Designing a minibinder against a Clostridium beta helix protein

The starting design is a 63-residue minibinder that lies along exposed strand and loop edges of its target, the right handed beta helix domain-containing protein from Clostridium saccharobutylicum. All structures and binding effects described here are computed predictions, not measurements.

Target sequence: MLNNCFYCTTIFLNEGIYYLDYNTEINGILITKPVNLIGINSRTLTKLNEDSTKYAITINSSNVRISNFKIDGSENFLFRDAIHFEENGGENIVIDNIEITRITRRGISFFGKNTNNCLVENCRFSYIKEQVNLLLK

Starting binder: MSYVRLPNKKEKNGVKFNVEVPVPKEEFEEWVKEYAKEEGISEEEARKRVAERLLGVVSIELR

Co-folded model of the target and the binder:
Amino acid sequence: MLNNCFYCTTIFLNEGIYYLDYNTEINGILITKPVNLIGINSRTLTKLNEDSTKYAITINSSNVRISNFKIDGSENFLFRDAIHFEENGGENIVIDNIEITRITRRGISFFGKNTNNCLVENCRFSYIKEQVNLLLK
Amino acid sequence: MSYVRLPNKKEKNGVKFNVEVPVPKEEFEEWVKEYAKEEGISEEEARKRVAERLLGVVSIELR
């Protein structure tokens, strides 16, 4: 299911690695308006340093699509959640073709009361540390 | 390298998801063995429980 917003801004993430390190906010990329955020070839969001940023992407808007990139917390698992939601982000959300790896707590953490018409499709999750640690204690 | 691919196809609270959790086979089996030993259960039962825990990668909190 595609996000049906003709007038949404589409932002393409060009090839390469985005480092979310020098952010003094807990949210890496904070989305507060309808938008399509679409990766192009081998796009990775990551970080190198422990700092305030704990969520790679936070969605606080309806009518958002994120697609076709990788979120990677690095060998030190520097993101608590890869994709985090705030209360305004529960409606008409599409997350597709995303790879999420090396995350401390949650791959995708929906917060929305009244979540509706959301699709998470063709995504892969690996090395979500809280899931592994709970198994091994 | 061979993988155990754990599918998670589910619909809950207006969120439909169809995703997977690929785990290298050697790592998955190691976790199964350690879990079975710690919990005092068979490896067959441990395999089921390990798989179920790994599938919790999408959470939905209603408030």
């Amino acid at each position: 299911m595609l996000n049906n917003c003709f007038y949404c801004t589409t932002i393409f993430l060009n090839e390469g690695i985005y480092y979310l390190d020098y952010n003094t906010e807990i949210n890496g990329i904070l989305i507060t308006k309808p938008v399509n955020l679409i990766g192009i070839n081998s796009r990775t969001l990551t970080k190198l340093n422990e700092d305030s940023t704990k969520y790679a992407i936070t969605i606080n808007s309806s009518n958002v699509r994120i697609s076709n990139f990788k979120i990677d917390g690095s060998e030190n698992f520097l993101f608590r959640d890869a994709i985090h939601f705030e209360e305004n982000g529960g409606e008409n959300i599409v997350i597709d073709n995303i790879e999420i790896t090396r995350i401390t707590r949650r791959g995708i953490s929906f917060f929305g009361k009244n979540t509706n018409n959301c699709l998470v499709e063709n995504c892969r999750f690996s090395y979500i540390k809280e899931q592994v640690n709970l198994l091994l204690k | 390298m061979s993988y155990v691919r754990l599918p998670n196809k589910k619909e809950k609270n207006g969120v439909k998801f169809n995703v997977e959790v690929p785990v290298p086979k050697e790592e998955f089996e190691e976790w199964v063995k350690e879990y079975a030993k710690e919990e005092g259960i068979s490896e067959e039962e441990a395999r089921k429980r390990v798989a179920e825990r790994l599938l919790g990668v999408v959470s939905i909190e209603l408030r």

The binder's second strand pairs through backbone hydrogen bonds with target residues Cys118 to Phe125, and its tail pairs with target Gly107 to Phe110. Hydrophobic side chains from both stretches cover target Phe110, Val120 and Phe125, while the binder's two helices rest against a target helix around Leu135. Every swap is made in the binder, on the running best, which changes only when a mutant improves on it.

Q: Are Lys16 to Leu and Trp31 to Leu predicted to be deleterious to binding?

A: Yes, severely, and the starting design stays. Binder Lys16 pairs with the backbone of target Cys118 and Val120, and Trp31, in the first helix, covers target Val132 and Leu136. The mutant cannot be placed reliably. Losing the broad aromatic ring may matter, but either swap could be responsible.

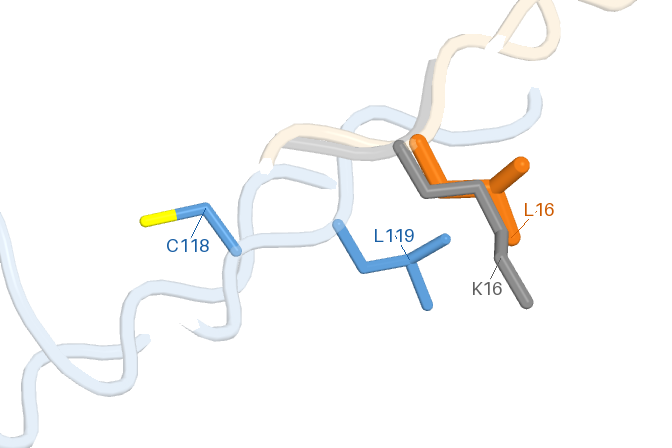
Lys16 to Leu near target Cys118 and Leu119, with the old side chain gray, the new one orange and target residues blue. These views use one predicted model apiece and draw its polar contacts as dashes; the discussion ignores those that don't recur across predictions.

Q: Is the mutant with Pro22 to Val and Val58 to Ile predicted to bind more strongly?

A: Yes, it appears to bind far more strongly and becomes the running best. Binder Val22 still touches target Arg124 and adds a backbone hydrogen bond with Phe125, plausibly because valine has the backbone NH that proline lacks. In the tail, the longer Ile58 keeps target Ile108, Phe110 and Phe125 and also reaches Val120. Either or both may account for the gain.

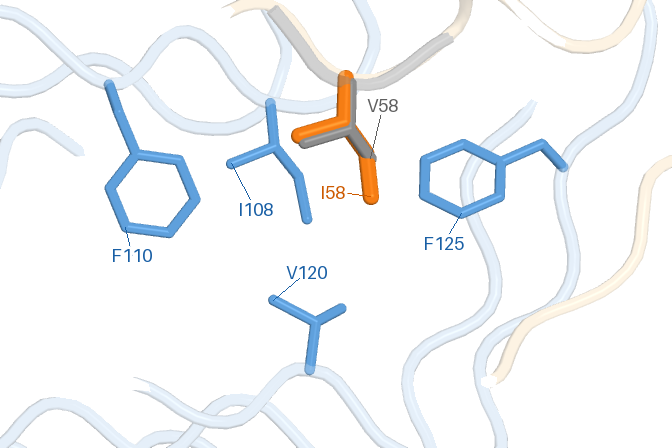
Val58 to Ile among target Ile108, Phe110, Val120 and Phe125.

Q: Do Phe17 to Ala, Glu38 to Arg and Leu54 to Met compromise predicted binding?

A: No, the mutant roughly matches the running best and is not kept. In the binder's helices, Arg38 gains hydrogen bonds to the backbone of target Leu135 to Lys137, and Met54 settles against target Gln131 and Leu135. In the strand, Ala17 gives up most of the contact with target Val120. Gains and losses may cancel.

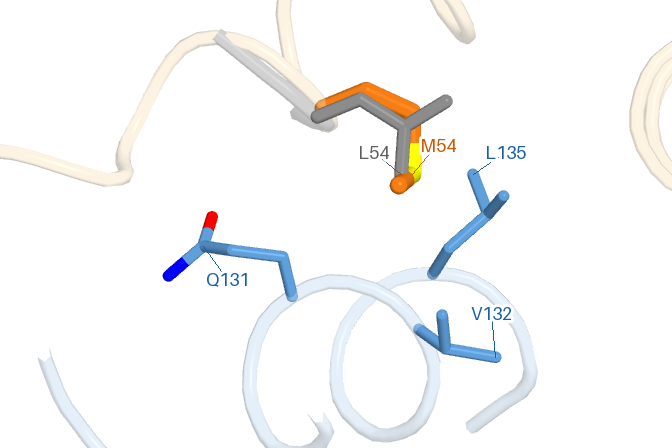
Leu54 to Met beside target Gln131, Val132 and Leu135.

Q: Would Pro24 to Phe, Arg53 to Glu and Ile60 to Met give me a better predicted binder?

A: No, a much worse one. The three positions still touch target Tyr127, Leu135 and Phe110 respectively, so their contacts do not explain the drop. The tail does adjust, with binder Arg63 losing its backbone bond to target Gly112.

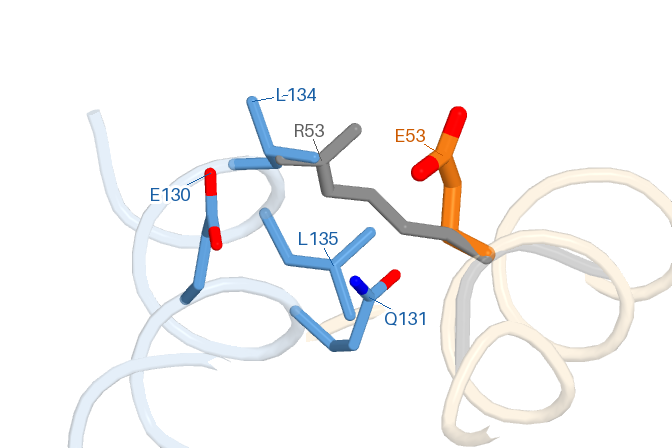
Arg53 to Glu near target Glu130, Gln131, Leu134 and Leu135.

Q: Is the mutant with Val15 to Phe and Glu61 to Trp expected to bind worse than the running best?

A: Yes, far worse. Binder Phe15 keeps valine's partners, target Phe110, Thr115 and Cys118. Binder Trp61 gains contact with target Phe111 and a hydrogen bond to Ser109 but loses a backbone bond to Gly112, and binder Ser59 loses its own bond to Ser109. The bulky rings may fit poorly despite the new contacts.

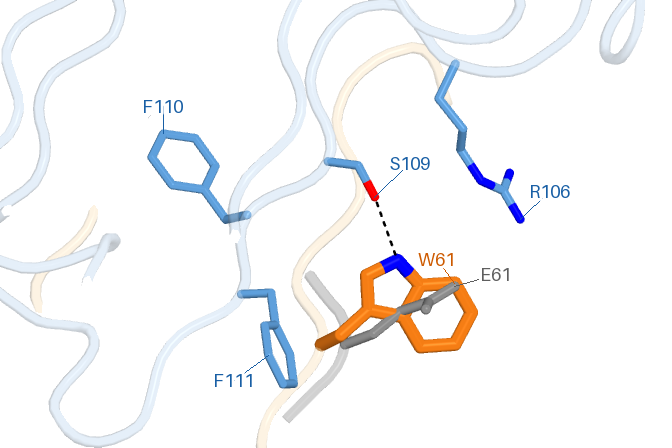
Glu61 to Trp near target Arg106, Ser109, Phe110 and Phe111.

Q: What is the predicted consequence of Glu38 to Arg, Glu61 to Asp and Leu62 to Glu?

A: Improvement, and all three carry forward. Binder Glu38 has no steady partner, whereas Arg38 hydrogen-bonds to the backbone of target Leu135 and Leu136. Arginine suits the exposed carbonyls at a helix end, though its share of the gain is not isolated. In the tail, Asp61 gives up backbone bonds with target Phe110 and Gly112, and Glu62 trades target Asn114 for Gly112 and Lys113.

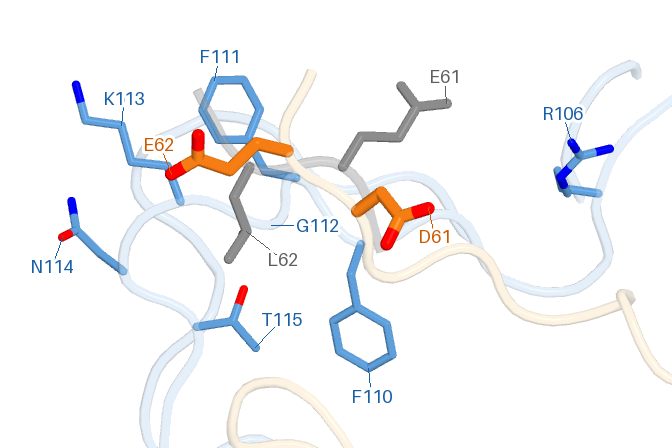
Glu61 to Asp and Leu62 to Glu beside target Arg106 and Phe110 to Thr115.

Q: Are Asn8 to Ile and Asp61 to Glu deleterious to modelled binding?

A: Yes, deleterious. Binder position 8, in the first strand, has no lasting target contact, and either acid at 61 only grazes target Phe110 to Gly112. Elsewhere, binder Glu20 loses contact with target Arg124, and binder Arg53 loses a hydrogen bond to target Gln131. The effect may therefore be indirect.

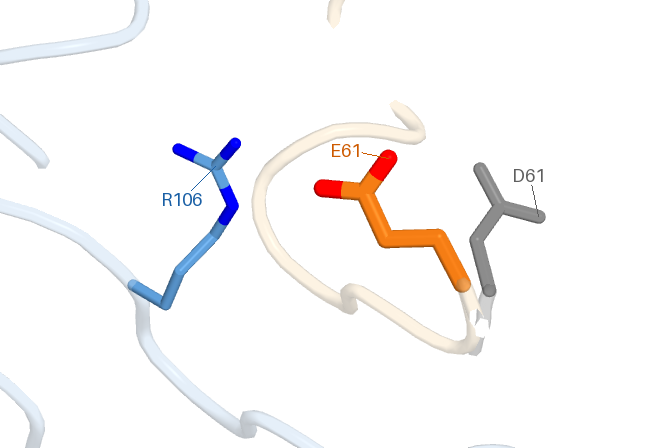
Asp61 to Glu near target Arg106.

Q: Is the mutant with Asn18 to Ile, Ser59 to Pro and Arg63 to Glu predicted to bind more strongly?

A: No, it appears to bind far more weakly, with no dependable placement. In the running best, Asn18 hydrogen-bonds to target Glu121, Ser59 pairs with the backbone of target Ile108 and Phe110, and Arg63 engages target His84, Phe85 and Phe111. Each swap could hurt: isoleucine lacks the polar amide, proline lacks a backbone NH, and glutamate reverses the charge.

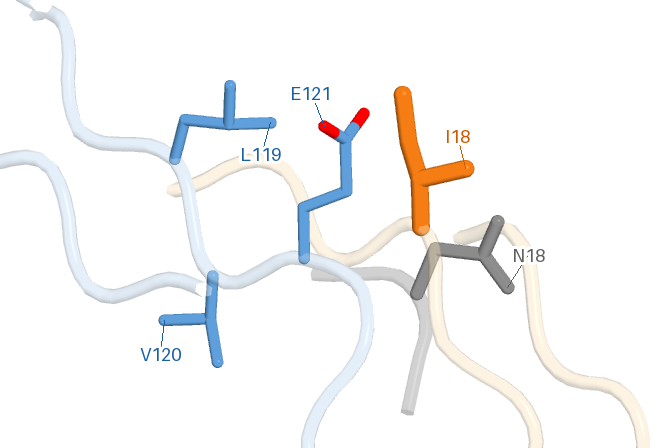
Asn18 to Ile beside target Leu119, Val120 and Glu121.

Q: Do Glu20 to Gln and Val57 to Phe compromise computed binding?

A: Yes, badly, and no convincing complex emerges. Binder Glu20 lies against target Arg124, and binder Val57 against target Phe125 and Ile128, both within backbone-paired stretches. Glutamine may forfeit a charge attraction, and phenylalanine may overfill valine's space.

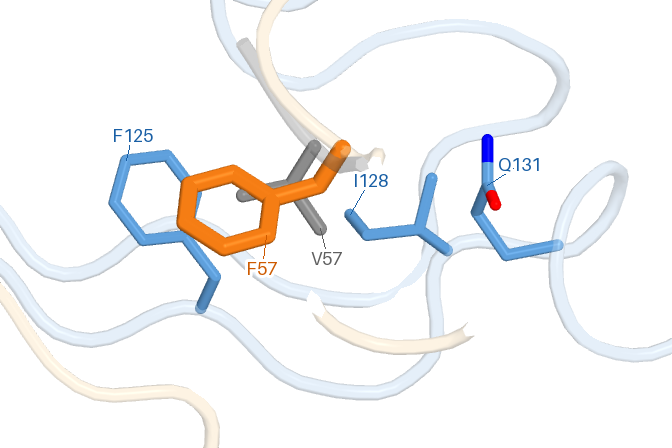
Val57 to Phe near target Phe125, Ile128 and Gln131.

Q: Should I expect a better binder from Val15 to Lys and Ser59 to Pro?

A: No, the prediction is far worse and the binder's position uncertain. Lys15 puts a charge where valine covers target Phe110 and Cys118, and Pro59 again removes a backbone donor from the tail. Both Pro59 mutants fare badly, which casts suspicion on proline without isolating it.

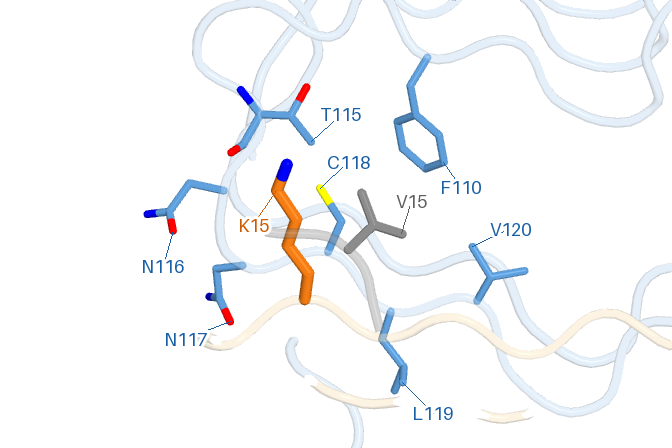
Val15 to Lys, laid onto the earlier design's pose, near target Phe110, Thr115 and Cys118.

Q: Is the mutant with Glu30 to Arg and Leu54 to Met predicted to bind worse than the running best?

A: No, it is better, and both swaps are kept. Binder Leu54 touches only target Leu135, while the longer, flexible Met54 also reaches Gln131 and Val132. That fuller fit is a plausible cause. Binder position 30, in the first helix, has no steady contact either way, but its charge reversal could contribute.

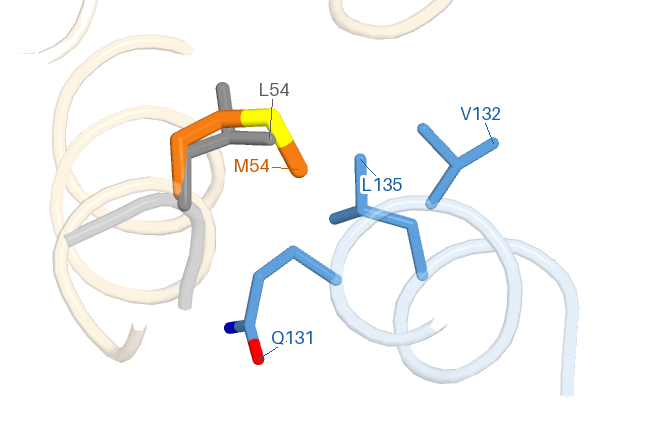
Leu54 to Met against target Gln131, Val132 and Leu135.

Q: What do Glu20 to Lys and Val21 to Ala mean for predicted binding?

A: Decline, and a steep one, with no trustworthy pose. Binder Glu20 forms a salt bridge with target Arg124, so lysine probably turns attraction into repulsion. Binder Val21 only brushes target Phe125, though trimming it might weaken the binder's own strand.

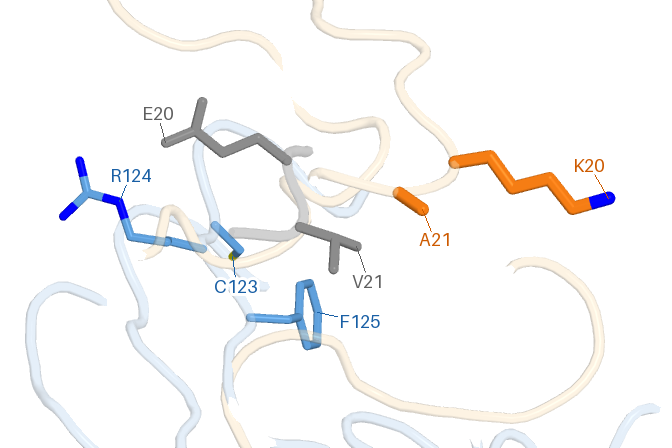
Glu20 to Lys and Val21 to Ala, laid onto the earlier design's pose, beside target Cys123, Arg124 and Phe125.

Q: Are Lys16 to Glu and Ile58 to Glu expected to be deleterious to binding?

A: Yes, highly, and the mutant finds no reliable seat. Binder Lys16 lies across target Leu119, and binder Ile58 nestles among target Ile108, Phe110 and Phe125. Burying an acid in that hydrophobic patch is probably costly, and the reversed charge at 16 may add to it.

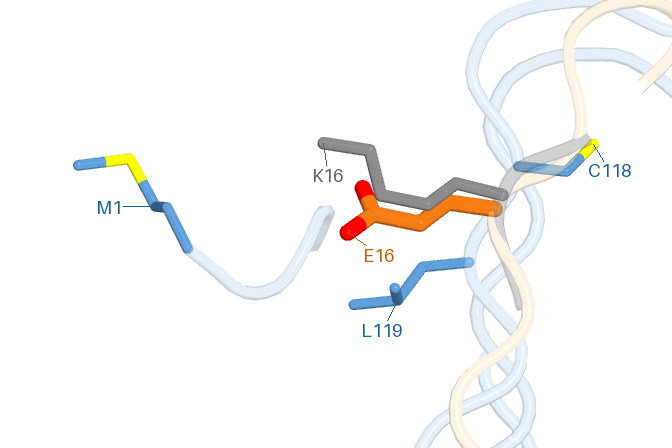
Lys16 to Glu near target Met1, Cys118 and Leu119.

Q: Is the mutant with Phe17 to Met and Arg38 to Leu predicted to bind more strongly?

A: No, it appears to bind much more weakly. Binder Met17 preserves the contact with target Val120, but Leu38 cannot make arginine's hydrogen bonds to the backbone of target Leu135 to Lys137. Binder Arg53 also loses its bond to target Leu134. A looser hold on this helix end is the likeliest explanation.

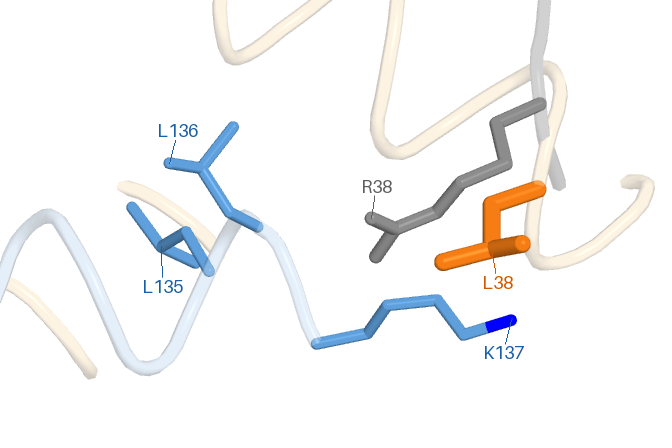
Arg38 to Leu near target Leu135, Leu136 and Lys137.

Q: Do Val22 to Tyr, Met54 to Asn and Gly56 to Arg compromise modelled binding?

A: Yes, greatly, and the binder shifts on the target. Tyr22 keeps valine's contacts with target Arg124 and Phe125, but the short, polar Asn54 lets go of the target helix. Where glycine made little contact, Arg56 hydrogen-bonds to target Ile128, Lys129 and Val132. Those bonds apparently do not repay the disturbed fit.

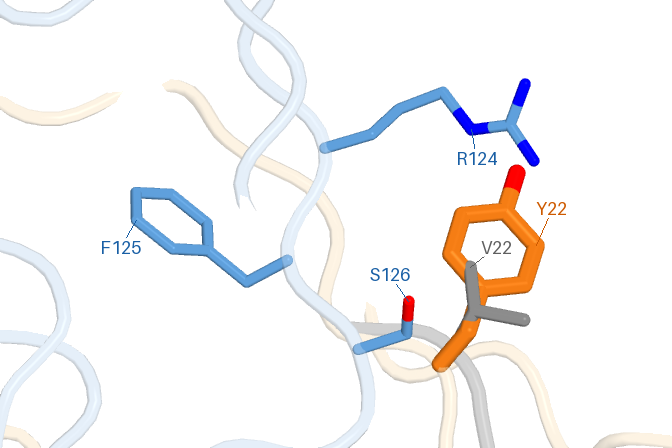
Val22 to Tyr beside target Arg124, Phe125 and Ser126.

Q: Would ordering Pro24 to Leu with Arg38 to Lys give me a better predicted binder?

A: No, a worse one. Binder Leu24 loses most of proline's contact with target Tyr127. Binder Lys38 touches target Leu136 but, of arginine's backbone partners, bonds only to Lys137. Positive charge alone may not replace arginine's branched donor group, although the swap at 24 could equally be responsible.

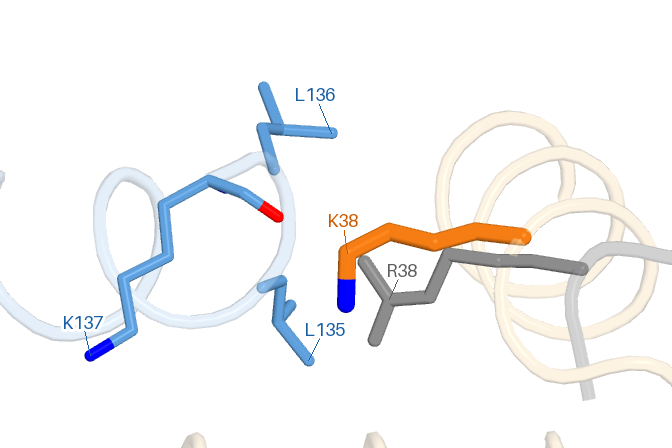
Arg38 to Lys near target Leu135, Leu136 and Lys137.

Q: Is the mutant with Tyr35 to Arg and Ile60 to Thr computed to bind worse than the running best?

A: Yes, far worse. Binder Tyr35 rests on target Leu135, and binder Ile60 on target Phe110. After the swaps the binder repositions, leaving Arg35 without a steady partner and Thr60 paired with the backbone of target Lys137. Removing hydrophobic support from both helix and tail probably unseats it.

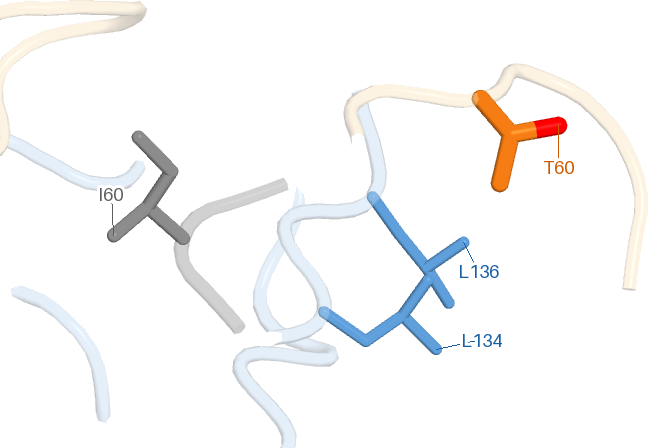
Ile60 to Thr, with the old binder laid onto the new pose, near target Leu134 and Leu136.

The overall best design carries Pro22 to Val, Glu30 to Arg, Glu38 to Arg, Leu54 to Met, Val58 to Ile, Glu61 to Asp and Leu62 to Glu. It is predicted to bind far better than the start, with a confidently modelled interface.

Final binder: MSYVRLPNKKEKNGVKFNVEVVVPKEEFERWVKEYAKREGISEEEARKRVAERMLGVISIDER

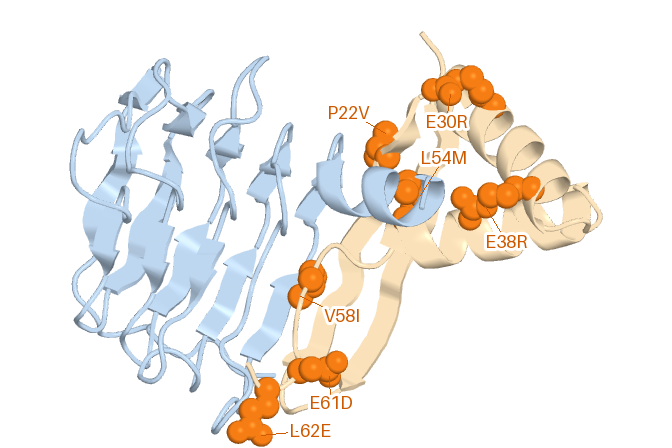
The whole final complex, with the target pale blue, the binder pale orange and side chains that differ from the start as orange spheres.

The predictions favor a binder that keeps backbone pairing along both its second strand and its tail, with an available backbone NH at positions 22 and 59. They favor moderate-sized hydrophobic side chains, binder Val15, Val19, Val57, Ile58 and Ile60, over target Ile108, Phe110, Val120 and Phe125. Along the strand, they retain Phe17 on target Val120, Asn18 by target Glu121, acidic Glu20 by target Arg124 and Pro24 on target Tyr127. At the target helix, they favor aromatic Trp31 and Tyr35, flexible Met54, and arginines at 38 and 53 that reach the target's backbone.

Because every mutant combines swaps, these preferences are inferences. With that caution, the predictions argue against proline at binder position 59, charges at 15 or 58, large rings at 15, 57 or 61, losing the acid at 20, replacing Arg38, and polar residues at 35, 54 or 60.